The target is the competence/damage-inducible domain protein CinA from Porphyromonas.

Target sequence: MTTLHPLVVQIARLLLARQETIATAESCTGGRLASYLTAQAGASNWYASGAITYSEKQKVELLGVDPSLIARHGVVSREVALAMARGAQARFGANHALATTGFAGPLGGTPESPIGTVWIGIALGSQLYAHKLRIQKGREALISEVCREALQLFIHHYTTKK

Starting minibinder sequence: MTKEELLEYAEKNVKELNKRIKQAEKEGDEELAYKVESELIDFHLKMGKEFKKNGWDVEDFLDRVN

A model of the two together, with the target as the first chain:
Amino acid sequence: MTTLHPLVVQIARLLLARQETIATAESCTGGRLASYLTAQAGASNWYASGAITYSEKQKVELLGVDPSLIARHGVVSREVALAMARGAQARFGANHALATTGFAGPLGGTPESPIGTVWIGIALGSQLYAHKLRIQKGREALISEVCREALQLFIHHYTTKK
Amino acid sequence: MTKEELLEYAEKNVKELNKRIKQAEKEGDEELAYKVESELIDFHLKMGKEFKKNGWDVEDFLDRVN
């Protein structure tokens, strides 16, 4: 039950009808978003690849995130989330990408982005969307909710795209 | 086979697969639900390829089965 997610089935159906793929760029979710997206047999048909960029250095080196964006806006920001999504899209040759960066706690955060702040970046072809979440839950529950919200937001933008 | 004939087939097949998934879930048969979900996903791949091969707009398929 918990390994089979209706959102993933829906994403797989939509992507495969168009013969498209998705990639992931994860920080705070630690690879769990990729785990959801690969839970169904045949996942290599819709899931291209992903990176777990758990440091600023890895965001730059693996995904090509401009270090000046991190310096200017912080690692948990709209701008960095979008750069992570674009970086994964380009690096892995995927049509689309989802990115997550946030402060899952119990330590960390900034006055502008306190613990529980997560940015989701979405690249749909050439279109970019970013969403800020404020989740006041323990680390494990936060990660689960971020993954669910990222999948729901992807479906929302994907199905309203023309 | 015409485009409309294929769309009618696709609509029927997707409805049947969804019905089988819901029944398996109701019965608590997680293995069967997983297998039928995989069939449904694979069917979308096959239909996408078929529509592209024929020069038909895949959005007509997606609109029909959703």

All structures, and all judgments of whether a substitution strengthens, weakens or preserves binding, are computed rather than measured.

Carrying E30Y and L62F, the binder is predicted to bind far worse than the starting design, which remains the current lead. Binder Glu30, on helix 2, only grazes target Met1, whereas Leu62, on helix 3, rests against target Ala17 and Arg18. The mutant has no reliable modelled placement. A phenyl ring may fit poorly at position 62, but the two substitutions cannot be separated.

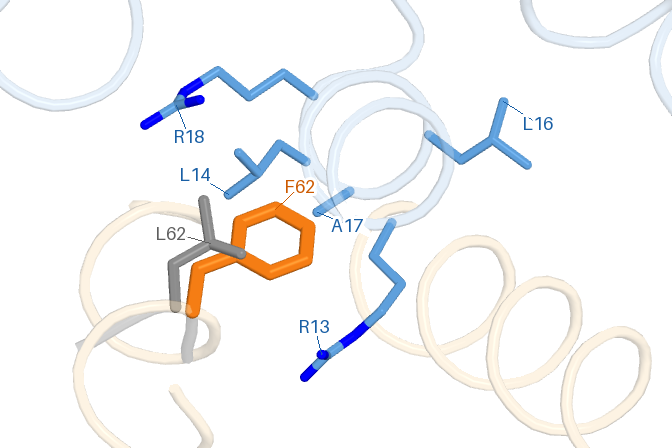
L62F, overlaid on the earlier pose, is shown with the old side chain gray, the new one orange and target residues, including Ala17 and Arg18, blue. In every panel, a dashed line is a polar contact in that particular model; the text goes by what most predictions agree on, which may be fewer bonds.

For the binder in complex with the target, H44E is a strongly affinity-reducing change in the model and is discarded. Binder His44, on helix 2, lies against target Arg13 and hydrogen-bonds to it. Glutamate could in principle pair with arginine, yet no dependable complex emerges, suggesting that opposite charge cannot replace the ring's shape and bonding geometry.

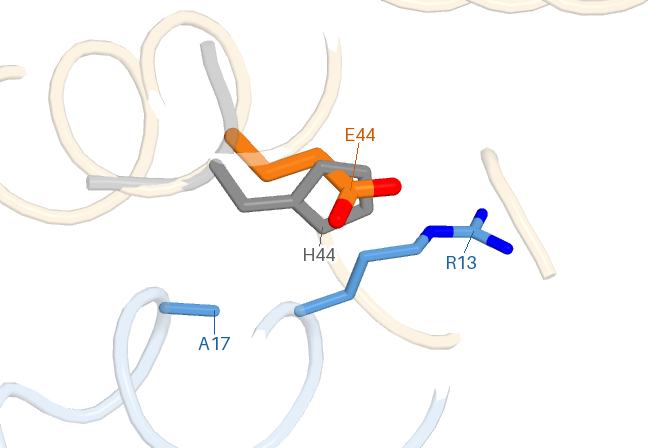
H44E is overlaid on the earlier pose beside target Arg13 and Ala17.

In brief, the prediction for E30Y's gentler counterpart E30Q, combined with S38Y, is far worse binding, and the current lead stands. Both helix 2 positions are peripheral, with binder Glu30 brushing target Met1 and binder Ser38 brushing target Gln40 and Ala41. Tyrosine may be too bulky here, but the mutant's placement is too uncertain to show this.

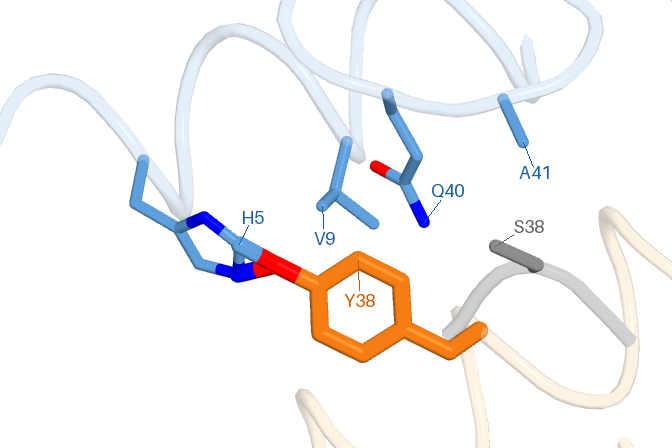
S38Y is shown with target His5, Val9, Gln40 and Ala41.

Following I41V and E59R, the complex shows severely impaired predicted binding, and neither is kept. Binder Ile41, on helix 2, sits among target Val9, Ala12, Gln40 and Trp46, while binder Glu59, on helix 3, forms a salt bridge with target Arg18. No clear binding mode remains. Valine may underfill the largely nonpolar patch, and arginine may repel Arg18. Either could explain the loss.

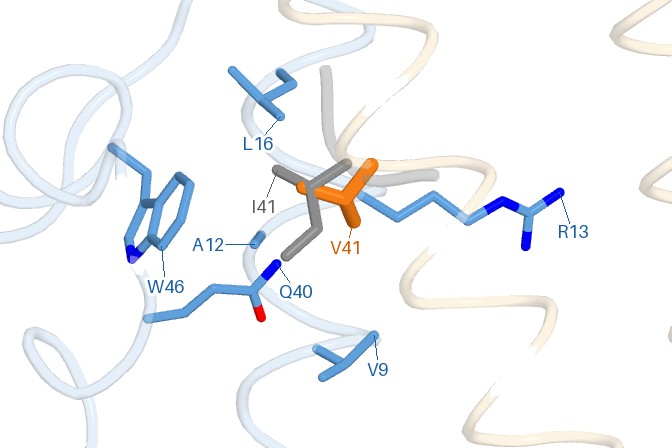
I41V is shown with target residues including Val9, Ala12, Gln40 and Trp46.

For E59M, computed binding deteriorates relative to the current lead, so Glu59 stays. Methionine still lies along target Arg18 but cannot form the salt bridge. Binder Leu45, Val58 and Leu62 gain contact with target Gln19, Arg18 and Leu14, respectively, without making up the difference. The charge pair therefore appears to be worth more than the added packing.

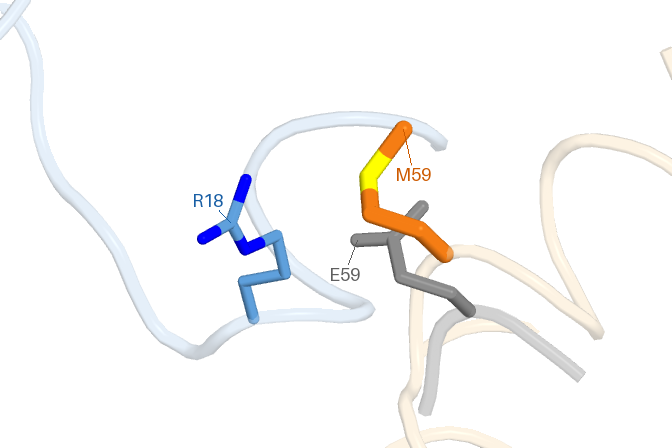
E59M is shown beside target Arg18.

With V14W and H44Q applied, binding is expected to be greatly reduced, and both are dropped. Binder Val14, on helix 1, scarcely reaches target Arg13, the partner of binder His44. The mutant cannot be placed with confidence. Glutamine can hydrogen-bond but lacks the histidine ring, and tryptophan adds bulk near the same arginine, so either may disturb this site.

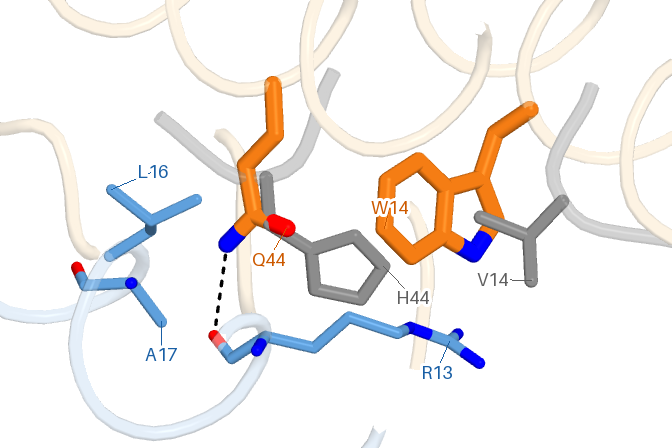
H44Q and V14W are shown with target Arg13, Leu16 and Ala17.

Carrying S38D and V65A, the binder is predicted to bind far worse than the current lead, which is retained. Binder Asp38 turns a slight contact into a hydrogen bond with target Gln40, while position 65, on helix 3, stays at the fringe of target Arg13. On helix 2, binder Tyr34 gains contact with target His5 but loses its packing against Gln40 and its hydrogen bond to the Ala41 backbone. That disruption may outweigh the new bond, although V65A could also contribute.

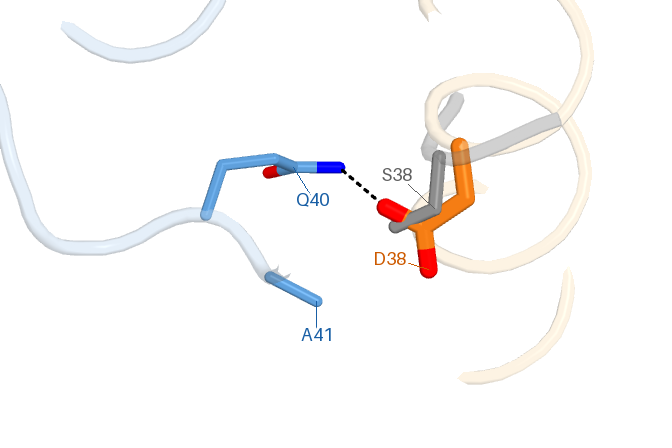
S38D is shown with target Gln40 and Ala41.

In the modelled complex, L40P with K49F is a strongly affinity-reducing change and is not adopted. On binder helix 2, Leu40 leans on target Arg13 and Lys49 just reaches target Gln19. The mutant yields no trustworthy pose. Proline lacks the backbone NH that a helix relies on and may distort this one, though its effect is not isolated from that of Phe49.

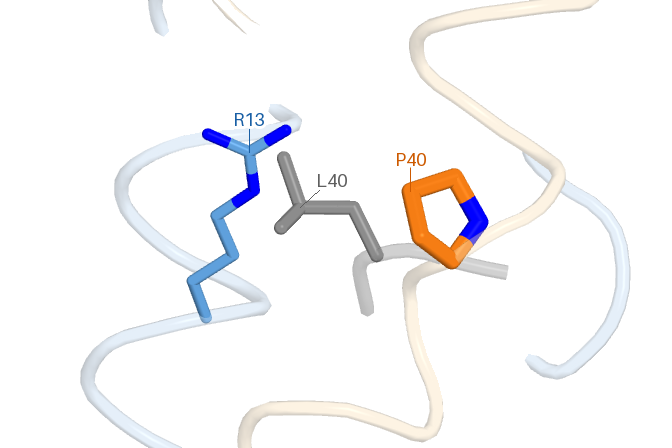
L40P is shown beside target Arg13.

Summed up in a word, the prediction for K49R is worse, and Lys49 stays. Arginine preserves the positive charge and, like lysine, makes only marginal contact with target Gln19. The contacts do not explain the decline.

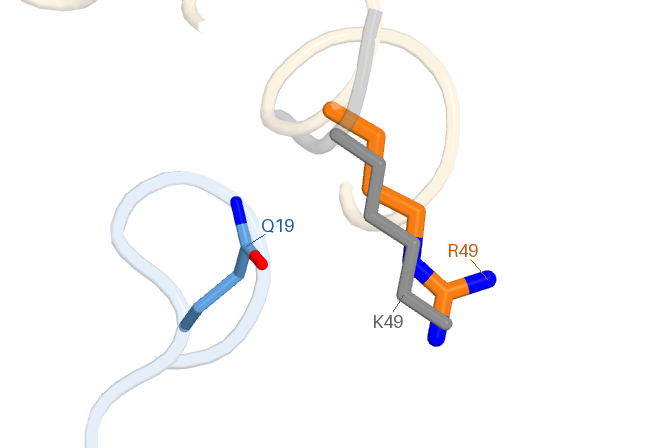
K49R is shown beside target Gln19.

Following V58A and E59T, the complex shows greatly impaired computed binding, leaving the current lead in place. On binder helix 3, Val58 covers target Ala17 and Glu59 pairs with target Arg18. The mutant's position on the target is unresolved. Loss of the negative charge fits the other results at position 59, but the smaller alanine may also cost packing.

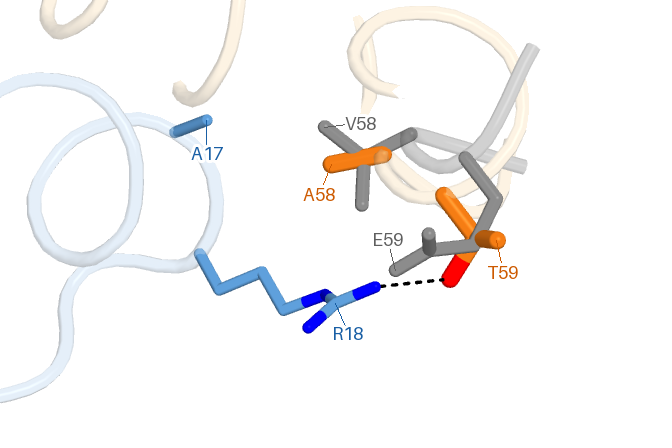
V58A and E59T are shown with target Ala17 and Arg18.

For S38N with N66M, predicted binding improves greatly, and this mutant becomes the current lead. Binder Asn38 hydrogen-bonds to target Gln40, which serine hardly touched. Unlike in the Asp38 mutant, binder Tyr34 keeps its contacts. At the binder's C-terminus, Asn66 only skimmed target Arg13 and Leu14, whereas Met66 packs against both and against Gln10. Binder His44 also gains a hydrogen bond to the target Arg13 backbone, the binder Val65 backbone bonds to that arginine, and binder Leu62 reaches target Leu14. A flexible nonpolar side chain plausibly secures this end of the binder, but neither substitution is tested alone.

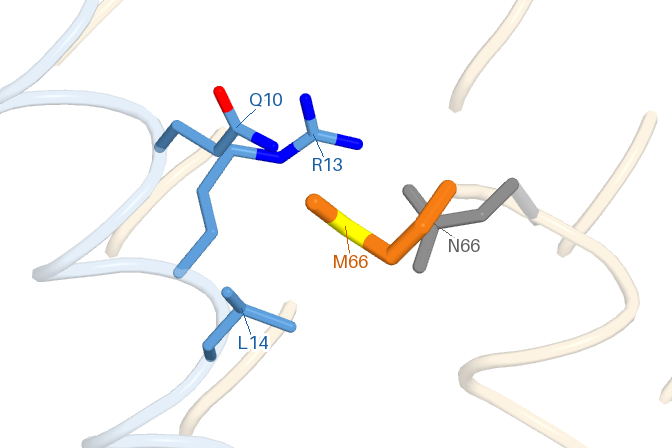
N66M is shown with target Gln10, Arg13 and Leu14.

With N38V and L45I applied, binding is expected to be much reduced, and neither is carried forward. Binder Val38 touches target Gln40, but its side chain cannot hydrogen-bond. On helix 2, binder Ile45 keeps leucine's contact with target Leu16 and adds Gly42 and Asn45. The pose shifts, bonding binder Asn18 to target Arg13 and moving binder Tyr34 onto target Pro6 and Val9. Tyr34 loses its Gln40 packing and Ala41 backbone bond, and binder Glu37 loses a hydrogen bond to target His5. The new contacts apparently do not compensate for those displaced.

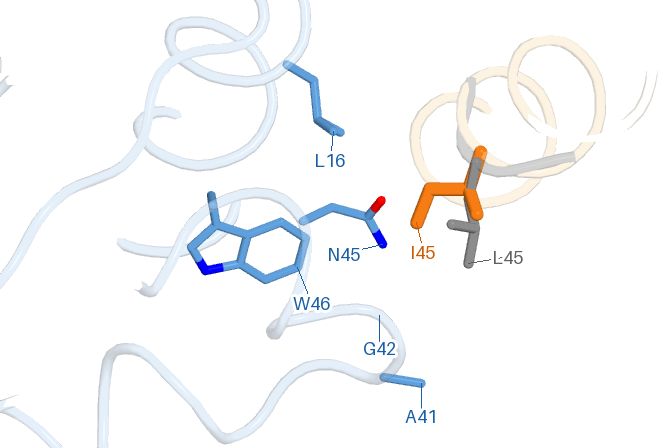
L45I is shown with target residues including Leu16, Gly42 and Asn45, with the old binder overlaid on the new pose.

Carrying I41L, the binder is predicted to bind better than the current lead and replaces it, retaining Asn38 and Met66. Binder Leu41 keeps contact with target Ala12, Leu16, Gln40 and Trp46 and exchanges Val9 for Arg13. Binder Val58 also gains contact with target Arg18. Because leucine and isoleucine are isomers, the benefit probably reflects a better-fitting shape, perhaps helped by leucine's greater preference for helices.

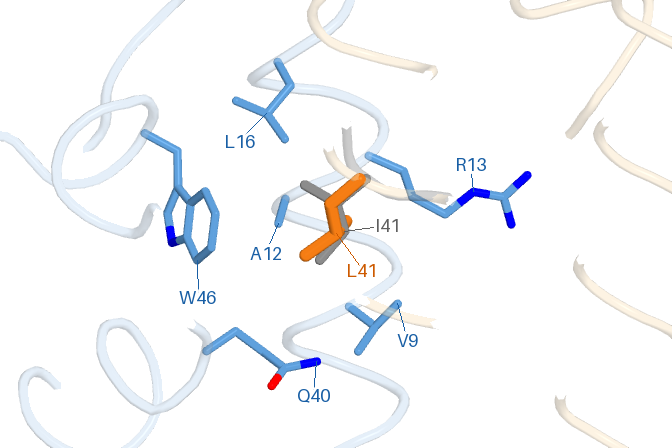
I41L is shown with target Val9, Ala12, Arg13, Leu16, Gln40 and Trp46.

For the modelled complex, E37R with L41N is a sharply affinity-reducing change and is set aside. Binder Glu37, on helix 2, hydrogen-bonds to target His5 and Gln40, whereas Arg37 lies against target Leu4 and Val9. Binder Asn41 keeps target Leu16 and bonds to Gln40 but gives up Ala12, Arg13 and Trp46. Elsewhere, binder Lys49 and Met66 pick up target Gln19 and Gln10, respectively, and binder Val58 loses target Arg18. Both the missing glutamate bonds and a polar amide in a largely nonpolar patch are plausible causes.

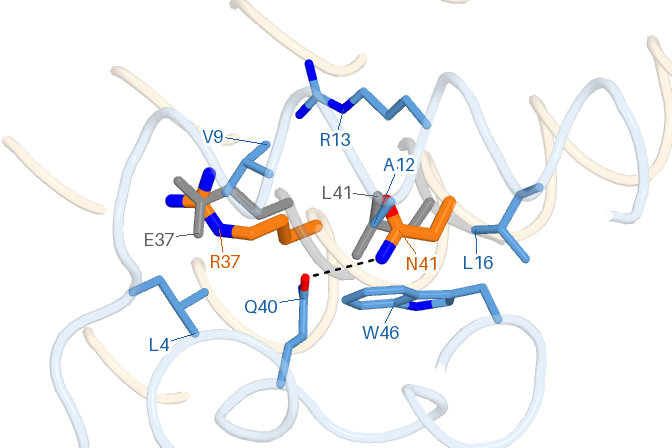
L41N and E37R are shown with target residues including Leu4, Val9, Leu16 and Gln40.

In short, N18Y with N38L is predicted to be far worse, and the current lead is unchanged. In that lead, binder Asn18, on helix 1, only grazes target Arg13, and binder Asn38 now makes just slight contact with target Gln40 and Ala41. The mutant has no reliable placement. Larger side chains may crowd these margins, but such light contacts do not establish a cause.

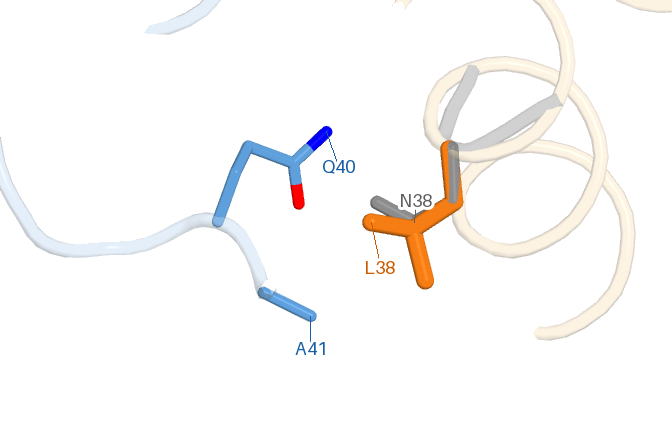
N38L is overlaid on the earlier pose beside target Gln40 and Ala41.

Following H44M, the complex shows impaired predicted binding, so His44 stays. Methionine preserves packing against target Arg13 but loses histidine's hydrogen bonds to its side chain and backbone. Binder Lys49 gains contact with target Gln19, and binder Lys52 bonds to the target Arg18 backbone, without restoring the loss. Together with the glutamate and glutamine mutants, this suggests that position 44 benefits from a ring that both packs and hydrogen-bonds.

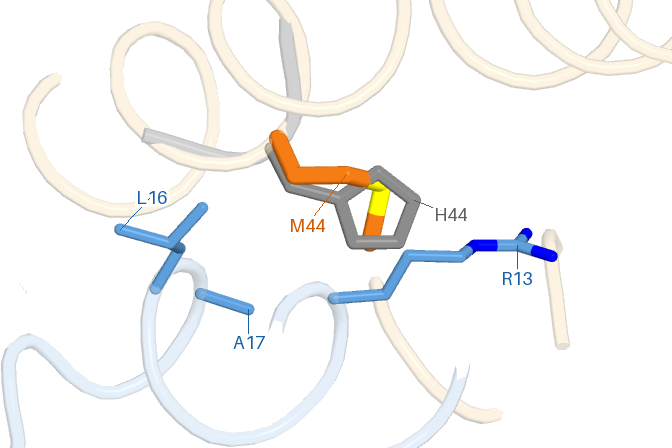
H44M is shown with target Arg13, Leu16 and Ala17.

The best design carries S38N, I41L and N66M. It is predicted to bind far better than the starting design, and its interface is modelled with confidence.

Final sequence: MTKEELLEYAEKNVKELNKRIKQAEKEGDEELAYKVENELLDFHLKMGKEFKKNGWDVEDFLDRVM

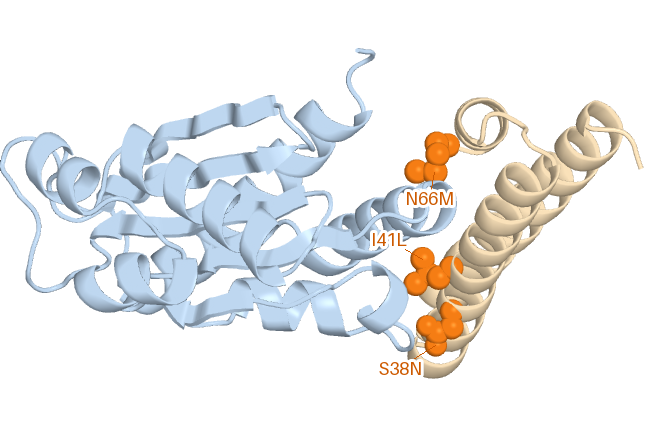
The whole final complex is shown with the target pale blue, the binder pale orange and the side chains that differ from the start as orange spheres.

The predictions favor a binder whose helices 2 and 3 gather around the target helix bearing Arg13. On helix 2, they favor leucine at position 41, against target Ala12, Arg13, Leu16, Gln40 and Trp46, and histidine at position 44, bonded to Arg13. Binder Leu40 and Leu45 add nonpolar packing, and the Gly48 backbone bonds to target Gln19. Binder Tyr34 and Glu37 supply hydrogen bonds to target Ala41, His5 and Gln40, and a small, neutral, polar residue appears to suit position 38.

On helix 3, the predictions favor glutamate at position 59, opposite target Arg18, with nonpolar Val58, Phe61 and Leu62 around target Ala17. Binder Asp63 pairs with target Lys161, although that position is never varied. The terminal Met66, favored jointly with Asn38, extends the packing over target Arg13 and Leu14.

The predictions disfavor replacing His44, removing the negative charge at position 59 and placing arginine at position 49. Less directly, the double mutants argue against a smaller or polar residue at position 41, a bulky, nonpolar or acidic one at position 38, proline within helix 2, and any change that pulls binder Tyr34 away from the target Ala41 backbone.